Designing a minibinder against SecB

The target was the bacterial preprotein translocase subunit SecB.

Target sequence: MKIQLKGWRVKDLVLTSKQENSFSESNDNKFQLSFGHALDPDNPQEFIIGFKIELNEAMFSIALEMAFVFETDSKIDENFKDSSFLKINAPAIAFPYIRAYISNLTLQSGYDSIILPSINFVSLNEKNK

Starting binder: MRVFAFELPDGSALLWLVVEEKPDGTARVINVDPDGEAYVYKAPLSDREYYDEVEPTEEVVAVVARYLGVSEEEARRLLSQ

Predicted complex (target, then binder):
Amino acid sequence: MKIQLKGWRVKDLVLTSKQENSFSESNDNKFQLSFGHALDPDNPQEFIIGFKIELNEAMFSIALEMAFVFETDSKIDENFKDSSFLKINAPAIAFPYIRAYISNLTLQSGYDSIILPSINFVSLNEKNK
Amino acid sequence: MRVFAFELPDGSALLWLVVEEKPDGTARVINVDPDGEAYVYKAPLSDREYYDEVEPTEEVVAVVARYLGVSEEEARRLLSQ
Repeated sequence: MKIQLKGWRVKDLVLTSKQENSFSESNDNKFQLSFGHALDPDNPQEFIIGFKIELNEAMFSIALEMAFVFETDSKIDENFKDSSFLKINAPAIAFPYIRAYISNLTLQSGYDSIILPSINFVSLNEKNK
Repeated sequence: MRVFAFELPDGSALLWLVVEEKPDGTARVINVDPDGEAYVYKAPLSDREYYDEVEPTEEVVAVVARYLGVSEEEARRLLSQ
């Protein structure tokens, strides 16, 4: 089954400026990510990888939801629904686009450009039930 | 060792390297993200059908050597099988 990244869309975005002299939380609260997949029986040759991101910097915060649409050249079956491709590799394919979006968004918003860290989607998938 | 790739519209790729096939139908694989981060895990060998098989490059040799803890000569030998 051949799979292609068809495209993506920002579903929700909130950027909020902060007061300069507030103390920030620890680095553990600076960046949060969750992700999941969606399958639509009415569109059996598409699947979606969705991400929710919270970025909490000294001068601003971002809440972002993005969705990535993948197309297949045949009907998605039960073997694919249980695959590591759906749960791990498709999110790993999509994430660099989010990193680029955040870098561009923060720079164009008048802040220091933020580059999101590398993500181990094997470990993250085990935590995001 | 067999090398698989998922190519992206921007010319980058995710690499999916089959290190060891297991009798139970799973494999130990190295995933290399489009940004170059790599990790090793166990996956169904049938997942290879979601990728295209490709010829190994010198970049792949370096990845295999690093994550298996072997020389590049040994990695190149493994990739030529």

The structures and binding outcomes here were all computed, and none was measured.

We began with p.Leu14Gln, p.Asp47Pro and p.Tyr51Phe in the binder, and predicted engagement with the target faded sharply. Leu14 had rested against the target's Asn89 and Ile93, Asp47 had hydrogen-bonded to the backbone of Ser84 and Phe85, and Tyr51 had contacted Phe85 and Asn89. The mutant had no reliable pose. Proline cannot replace aspartate's hydrogen bonds, and glutamine makes a greasy contact polar, so either may have hurt.

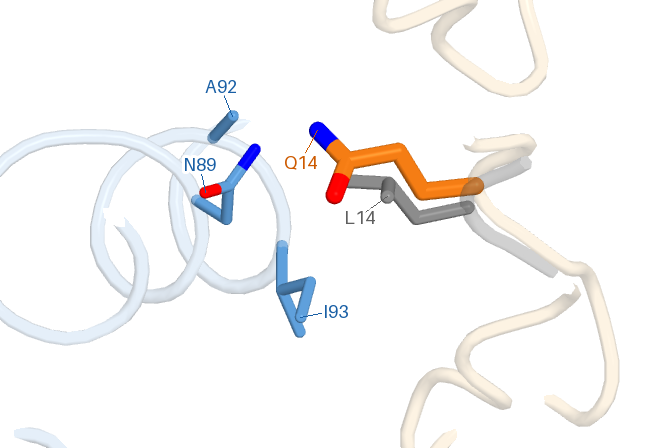
The p.Leu14Gln mutant overlaid on the earlier pose near Asn89 and Ile93, with the old side chain gray, the new one orange and target residues blue. Here and below, any dashes link polar atoms that lie close in one sampled model; the discussion ignores those that don't recur across predictions.

With p.Asp10Tyr and p.Asp47Glu, predicted affinity sank far below the best design so far, still our starting binder. Loop residue Asp10 had only grazed the target's Tyr97. Glutamate kept the charge of Asp47, on the binder's first helix, but its extra carbon may have overshot the target backbone. No dependable pose emerged to check this.

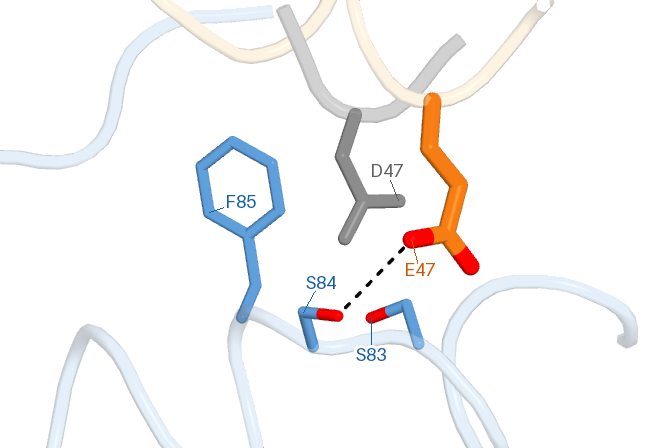
The p.Asp47Glu substitution beside the target's Ser83, Ser84 and Phe85.

For p.Phe6Val, p.Pro34Ile and p.Tyr51His, the computed change in binding was a large decrease. Phe6, on the binder's first strand, had nestled among the target's Ile3, Gln4, Phe70, Phe85 and Ile93, while Pro34 lay against Pro96. Valine probably could not fill the ring's space, though with three substitutions and an uncertain pose, the cause stayed open.

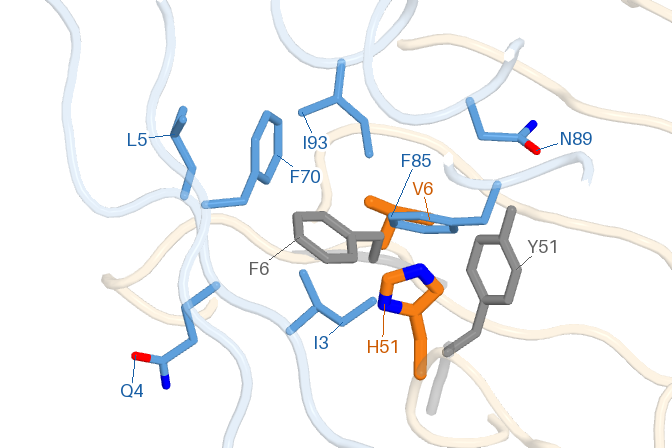
The p.Phe6Val and p.Tyr51His substitutions overlaid on the earlier pose, near the target's Ile3, Phe85, Asn89 and Ile93.

The pair p.Phe6Glu and p.Asp35Tyr was likely a major setback, leaving no trustworthy pose. The first put a charge where a ring had met mostly hydrophobic residues. The second removed a binder loop's salt bridge to the target's Arg99. Either could plausibly have been costly.

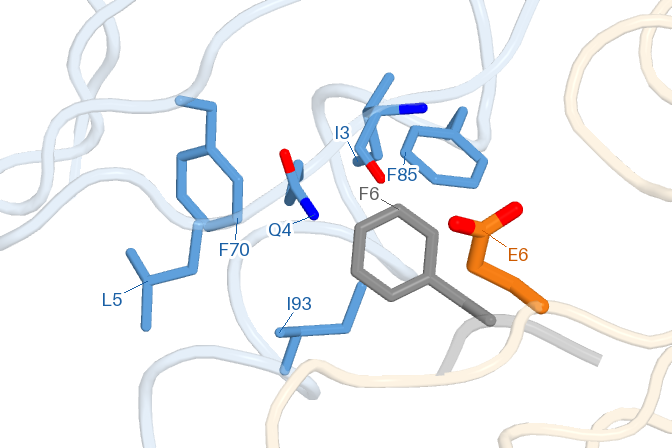
The p.Phe6Glu substitution among the target's Ile3, Phe70, Phe85 and Ile93.

My read on p.Asp33Asn, p.Pro44Leu and p.Tyr50Ile was a large predicted loss in affinity. The binder's Asp33 and Pro44 had hardly met the target, but Tyr50, on the first helix, had spread across its Met1, Ile3, Phe80, Ser83 and Phe85. I suspected isoleucine could not cover that surface, although the mutant could not be placed with confidence.

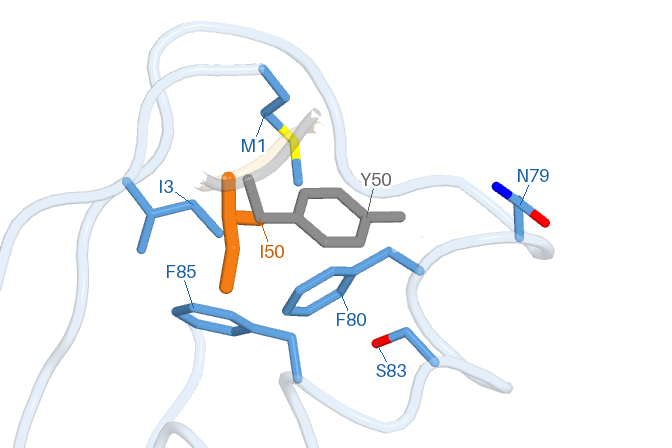
The p.Tyr50Ile mutant overlaid on the earlier pose, near the target's Met1, Ile3, Phe80 and Phe85.

With p.Asp33Ser and p.Glu49Ala, the binder was predicted to hold the target less firmly. Position 33 still brushed the target's Ala92 but no longer Ile119, and position 49 still brushed Met1. Elsewhere, the binder's Glu37 and Asp47 gained hydrogen bonds to Ser118 and Ser84, respectively, while Asp47 lost its bond to the Phe85 backbone. That loss may have outweighed the gains.

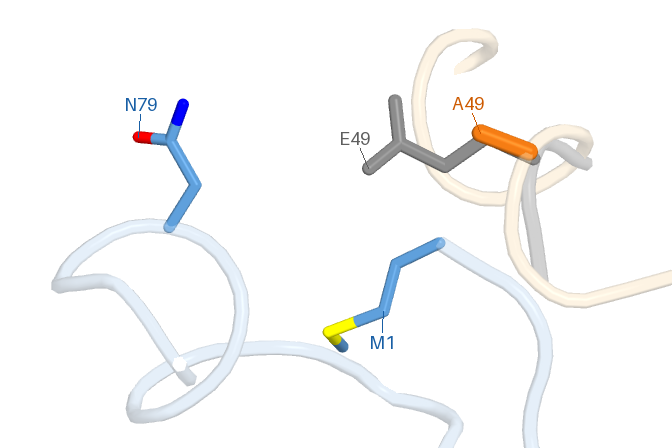
The p.Glu49Ala substitution near the target's Met1 and Asn79.

Next came p.Glu37His and p.Glu49Met, and modelled engagement fell steeply. On the binder's fourth strand, His37 kept glutamate's contact with the target's Ser118 and added a hydrogen bond to it. Met49 skimmed the target's Met1, as before. The contacts did not explain the drop, and a new hydrogen bond was evidently no guarantee.

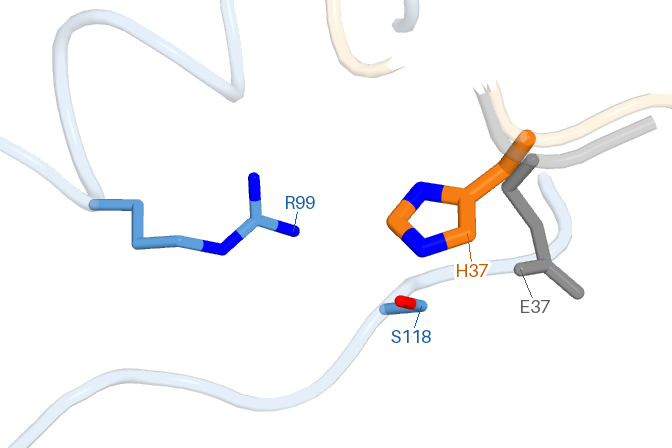
The p.Glu37His substitution with the target's Arg99 and Ser118.

With p.Lys42Pro and p.Tyr51Phe, predicted affinity rose above the best design so far, and both were carried forward. Neither residue at binder position 42 made steady target contact. Without the hydroxyl, Phe51 stayed on the target's Phe85 and packed against Asn89 instead of hydrogen-bonding to it. The binder's Leu8 also reached Tyr97, and Leu14 reached Ala92. Credit could not be divided, but p.Tyr51Phe now looked an unlikely culprit in our first mutant.

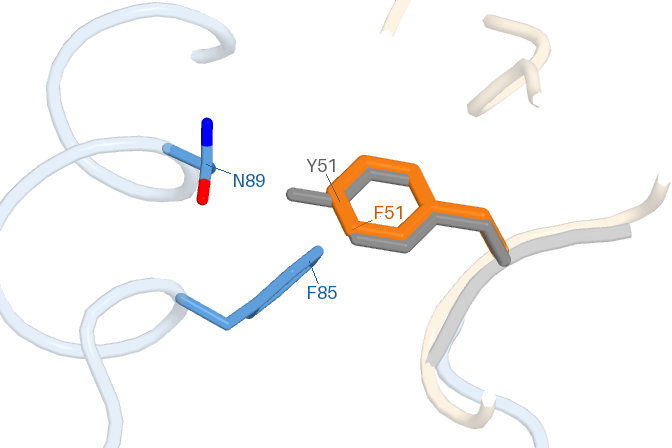
The p.Tyr51Phe substitution beside the target's Phe85 and Asn89.

On that new background, p.Phe6Tyr, p.Leu14Lys and p.Asp47Glu gave a large decrease in computed binding and no credible pose. Tyrosine brought a hydroxyl to a mostly nonpolar site, lysine brought a charge where Leu14 had touched the target's Ala92 and Ile93, and glutamate again lengthened residue 47. Any of these might have been responsible.

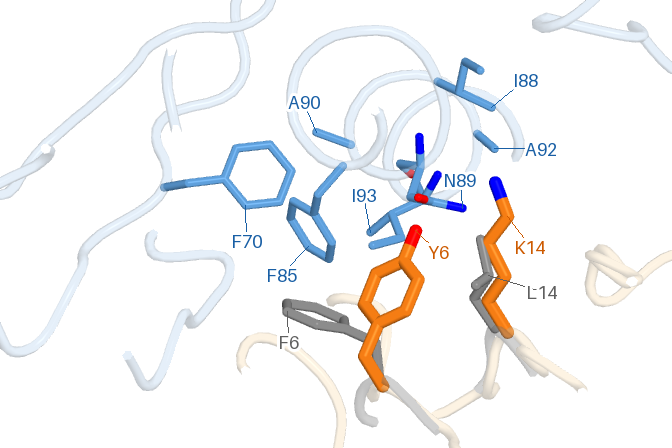
The p.Phe6Tyr and p.Leu14Lys substitutions overlaid on the earlier pose, near the target's Phe70, Phe85, Ala92 and Ile93.

The trio p.Ala13Val, p.Asn31Phe and p.Val61Leu was likely an improvement, and all three were kept. Only position 31, on the binder's third strand, steadily touched the target. It exchanged a hydrogen bond to Asn89 for packing against Asn89 and Ala92, and a ring may suit that helical surface better. The binder's Pro9 and Pro34 gained contacts with Leu5 and Ala92, and Asp35 bonded to Ser118, while the Leu8–Tyr97, Leu14–Ala92 and Asp35–Pro96 contacts lapsed.

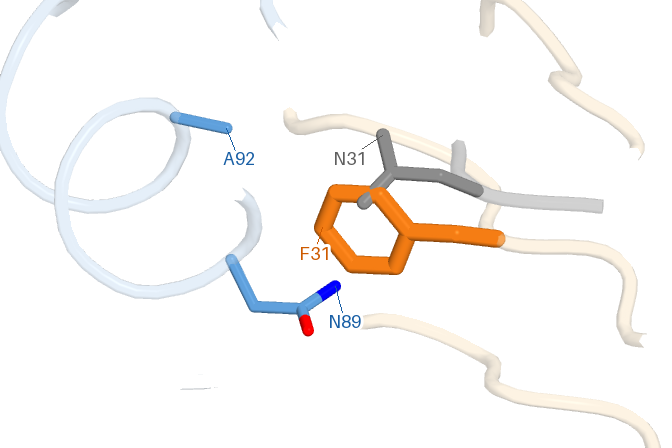
The p.Asn31Phe substitution next to the target's Asn89 and Ala92.

I read p.Glu37Arg and p.Ala65Met as a probable gain in predicted affinity, and this mutant became the best design so far. The binder's Glu37 had by then lost steady contact, whereas the longer arginine lay against the target's Ser118 and hydrogen-bonded to it. Position 65, on the second helix, made no steady contact either way. Since histidine had made the same contacts in a losing mutant, the bond alone could not explain the gain.

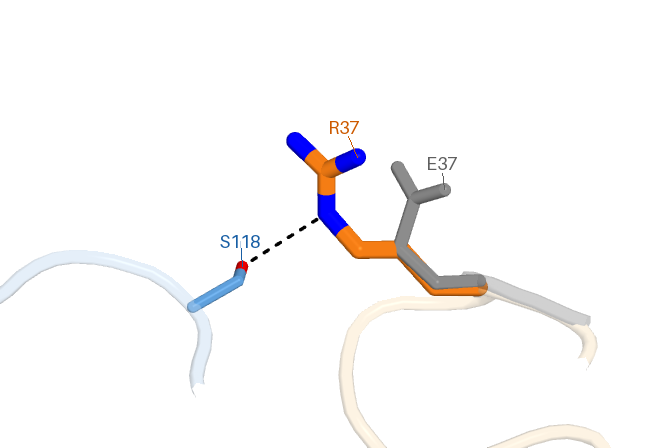
The p.Glu37Arg substitution with the target's Ser118.

With p.Phe6Trp, p.Tyr39Gln and p.Asp47Asn, the binder was expected to hold on far less firmly, and its pose became unreliable. Tryptophan may have been too bulky between the target's Ile3, Phe85 and Ile93. Glutamine removed a ring that had covered Asn120 and Val122. Asparagine kept aspartate's size but lost the charge that generally strengthens bonds to backbone amides.

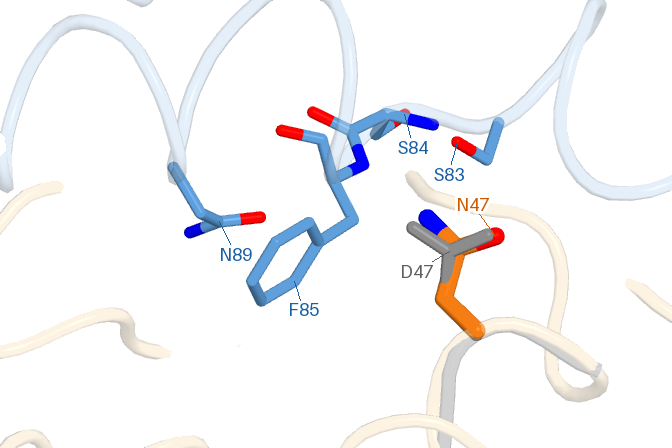
The p.Asp47Asn mutant overlaid on the earlier pose, near the target's Ser83, Ser84 and Phe85.

For p.Phe6Val and p.Tyr50Gly, predicted engagement weakened greatly, with no convincing pose. Both binder rings had leaned on the target's Ile3 and Phe85, and Tyr50 had also hydrogen-bonded to the Phe80 backbone. Removing both probably stripped much of the packing from this patch, and glycine may also have loosened the binder's helix.

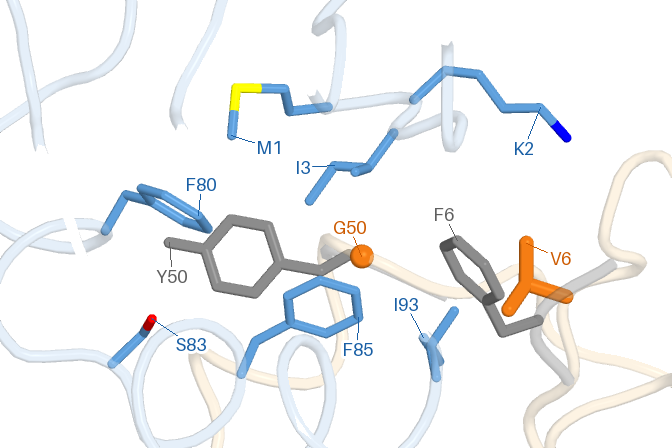
The p.Tyr50Gly and p.Phe6Val substitutions overlaid on the earlier pose, near the target's Ile3, Phe80, Phe85 and Ile93.

With p.Glu7His, p.Phe31Asn and p.Arg37Gly, expected affinity sank below the best design so far. Binder position 7 had no steady contact before or after. Asn31 recovered its hydrogen bond to the target's Asn89 but gave up the ring's packing, and Gly37 scarcely reached Ser118. The Pro34–Ala92 and Asp35–Ser118 contacts gained alongside Phe31 also disappeared. This supported larger side chains at 31 and 37 without isolating either.

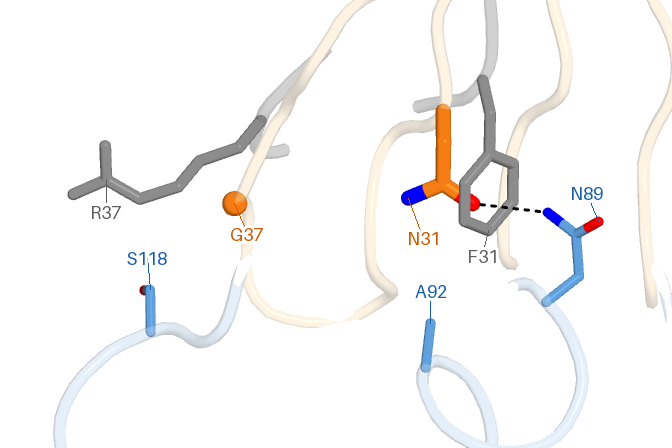
The p.Phe31Asn and p.Arg37Gly substitutions with the target's Asn89, Ala92 and Ser118.

For p.Phe6Leu, p.Pro9Phe and p.Leu14Trp, the predicted change in binding was a decrease. The binder's Leu6 kept the target's Phe85 but lost Ile3 and Ile93. Phe9 left Leu5 to pack against Gln4 and form a backbone hydrogen bond with it, and Trp14 added Ala92 to its Ile93 contact. Despite other new hydrogen bonds, to Gln4 and Tyr97, the packing lost at position 6 and by Pro34 may have mattered more.

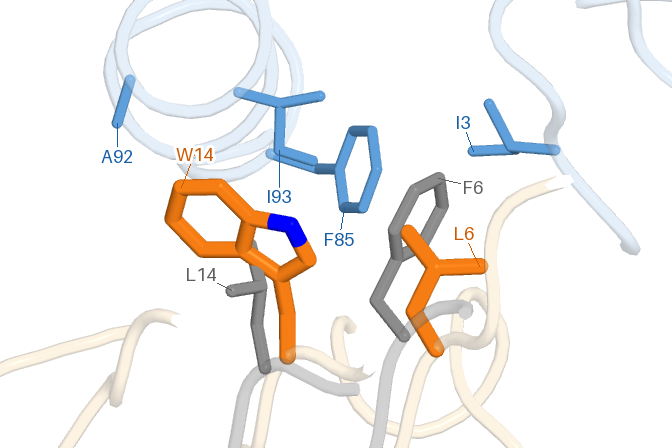
The p.Phe6Leu and p.Leu14Trp substitutions among the target's Ile3, Phe85, Ala92 and Ile93.

Pairing p.Phe6Leu with p.Asp47Glu was likely a severe setback, and no reliable pose remained. Phe6 had bridged the target's Ile3, Phe85 and Ile93, and Asp47 had fitted against Ser83 and Ser84 while bonding to the backbone. Both substitutions were conservative, suggesting that shape mattered as well as chemical class at one or both sites.

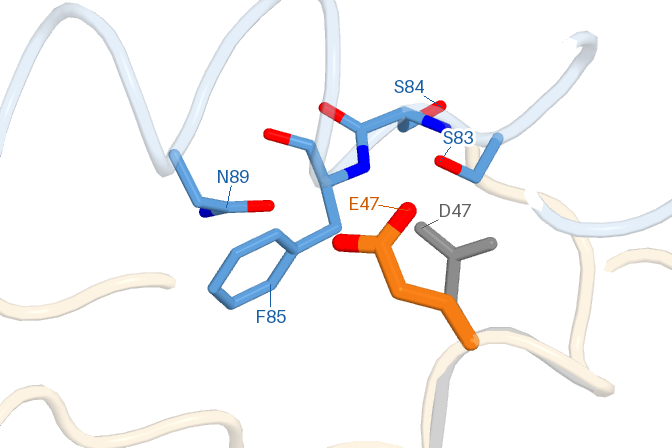
The p.Asp47Glu mutant overlaid on the earlier pose, near the target's Ser83, Ser84 and Phe85.

The overall best was therefore the eleventh mutant, carrying p.Ala13Val, p.Asn31Phe, p.Glu37Arg, p.Lys42Pro, p.Tyr51Phe, p.Val61Leu and p.Ala65Met. It was predicted to bind far better than the starting design, with a confidently modelled interface.

Final binder: MRVFAFELPDGSVLLWLVVEEKPDGTARVIFVDPDGRAYVYPAPLSDREYFDEVEPTEEVLAVVMRYLGVSEEEARRLLSQ

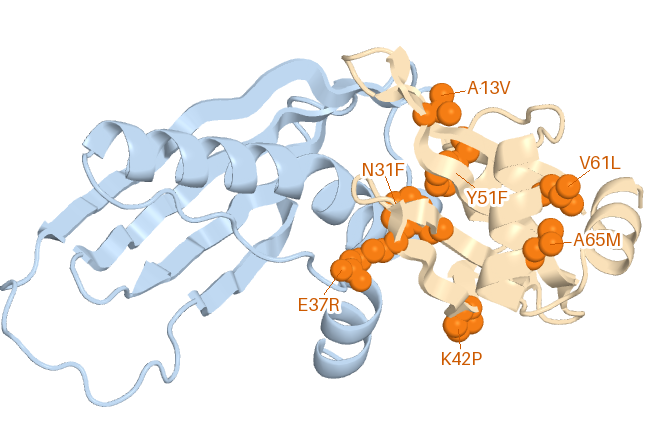
The whole final complex, with the target pale blue, the binder pale orange and side chains that differ from the start as orange spheres.

So what did SecB want? The predictions favored phenylalanine at binder position 6 and tyrosine at 50, over the target's hydrophobic patch around Ile3 and Phe85, with leucine at 14 against Ile93 and a short, charged aspartate at 47 meeting the backbone of Ser84 and Phe85. Every mutant that altered one of these fared worse, although none changed it alone.

Around the target's Asn89, the favored designs packed phenylalanines at 31 and 51, while the binder's Tyr41 kept a hydrogen bond there. They had arginine at 37 beside Ser118, and retained Pro34 on Pro96, Tyr39 on Asn120 and Val122, and salt bridges from Asp35 to Arg99 and Asp52 to Lys2. The predictions argued against resizing the rings at 6 and 50, putting polar groups at 6 or 14, lengthening or neutralizing Asp47, and giving up hydrophobic packing for extra hydrogen bonds.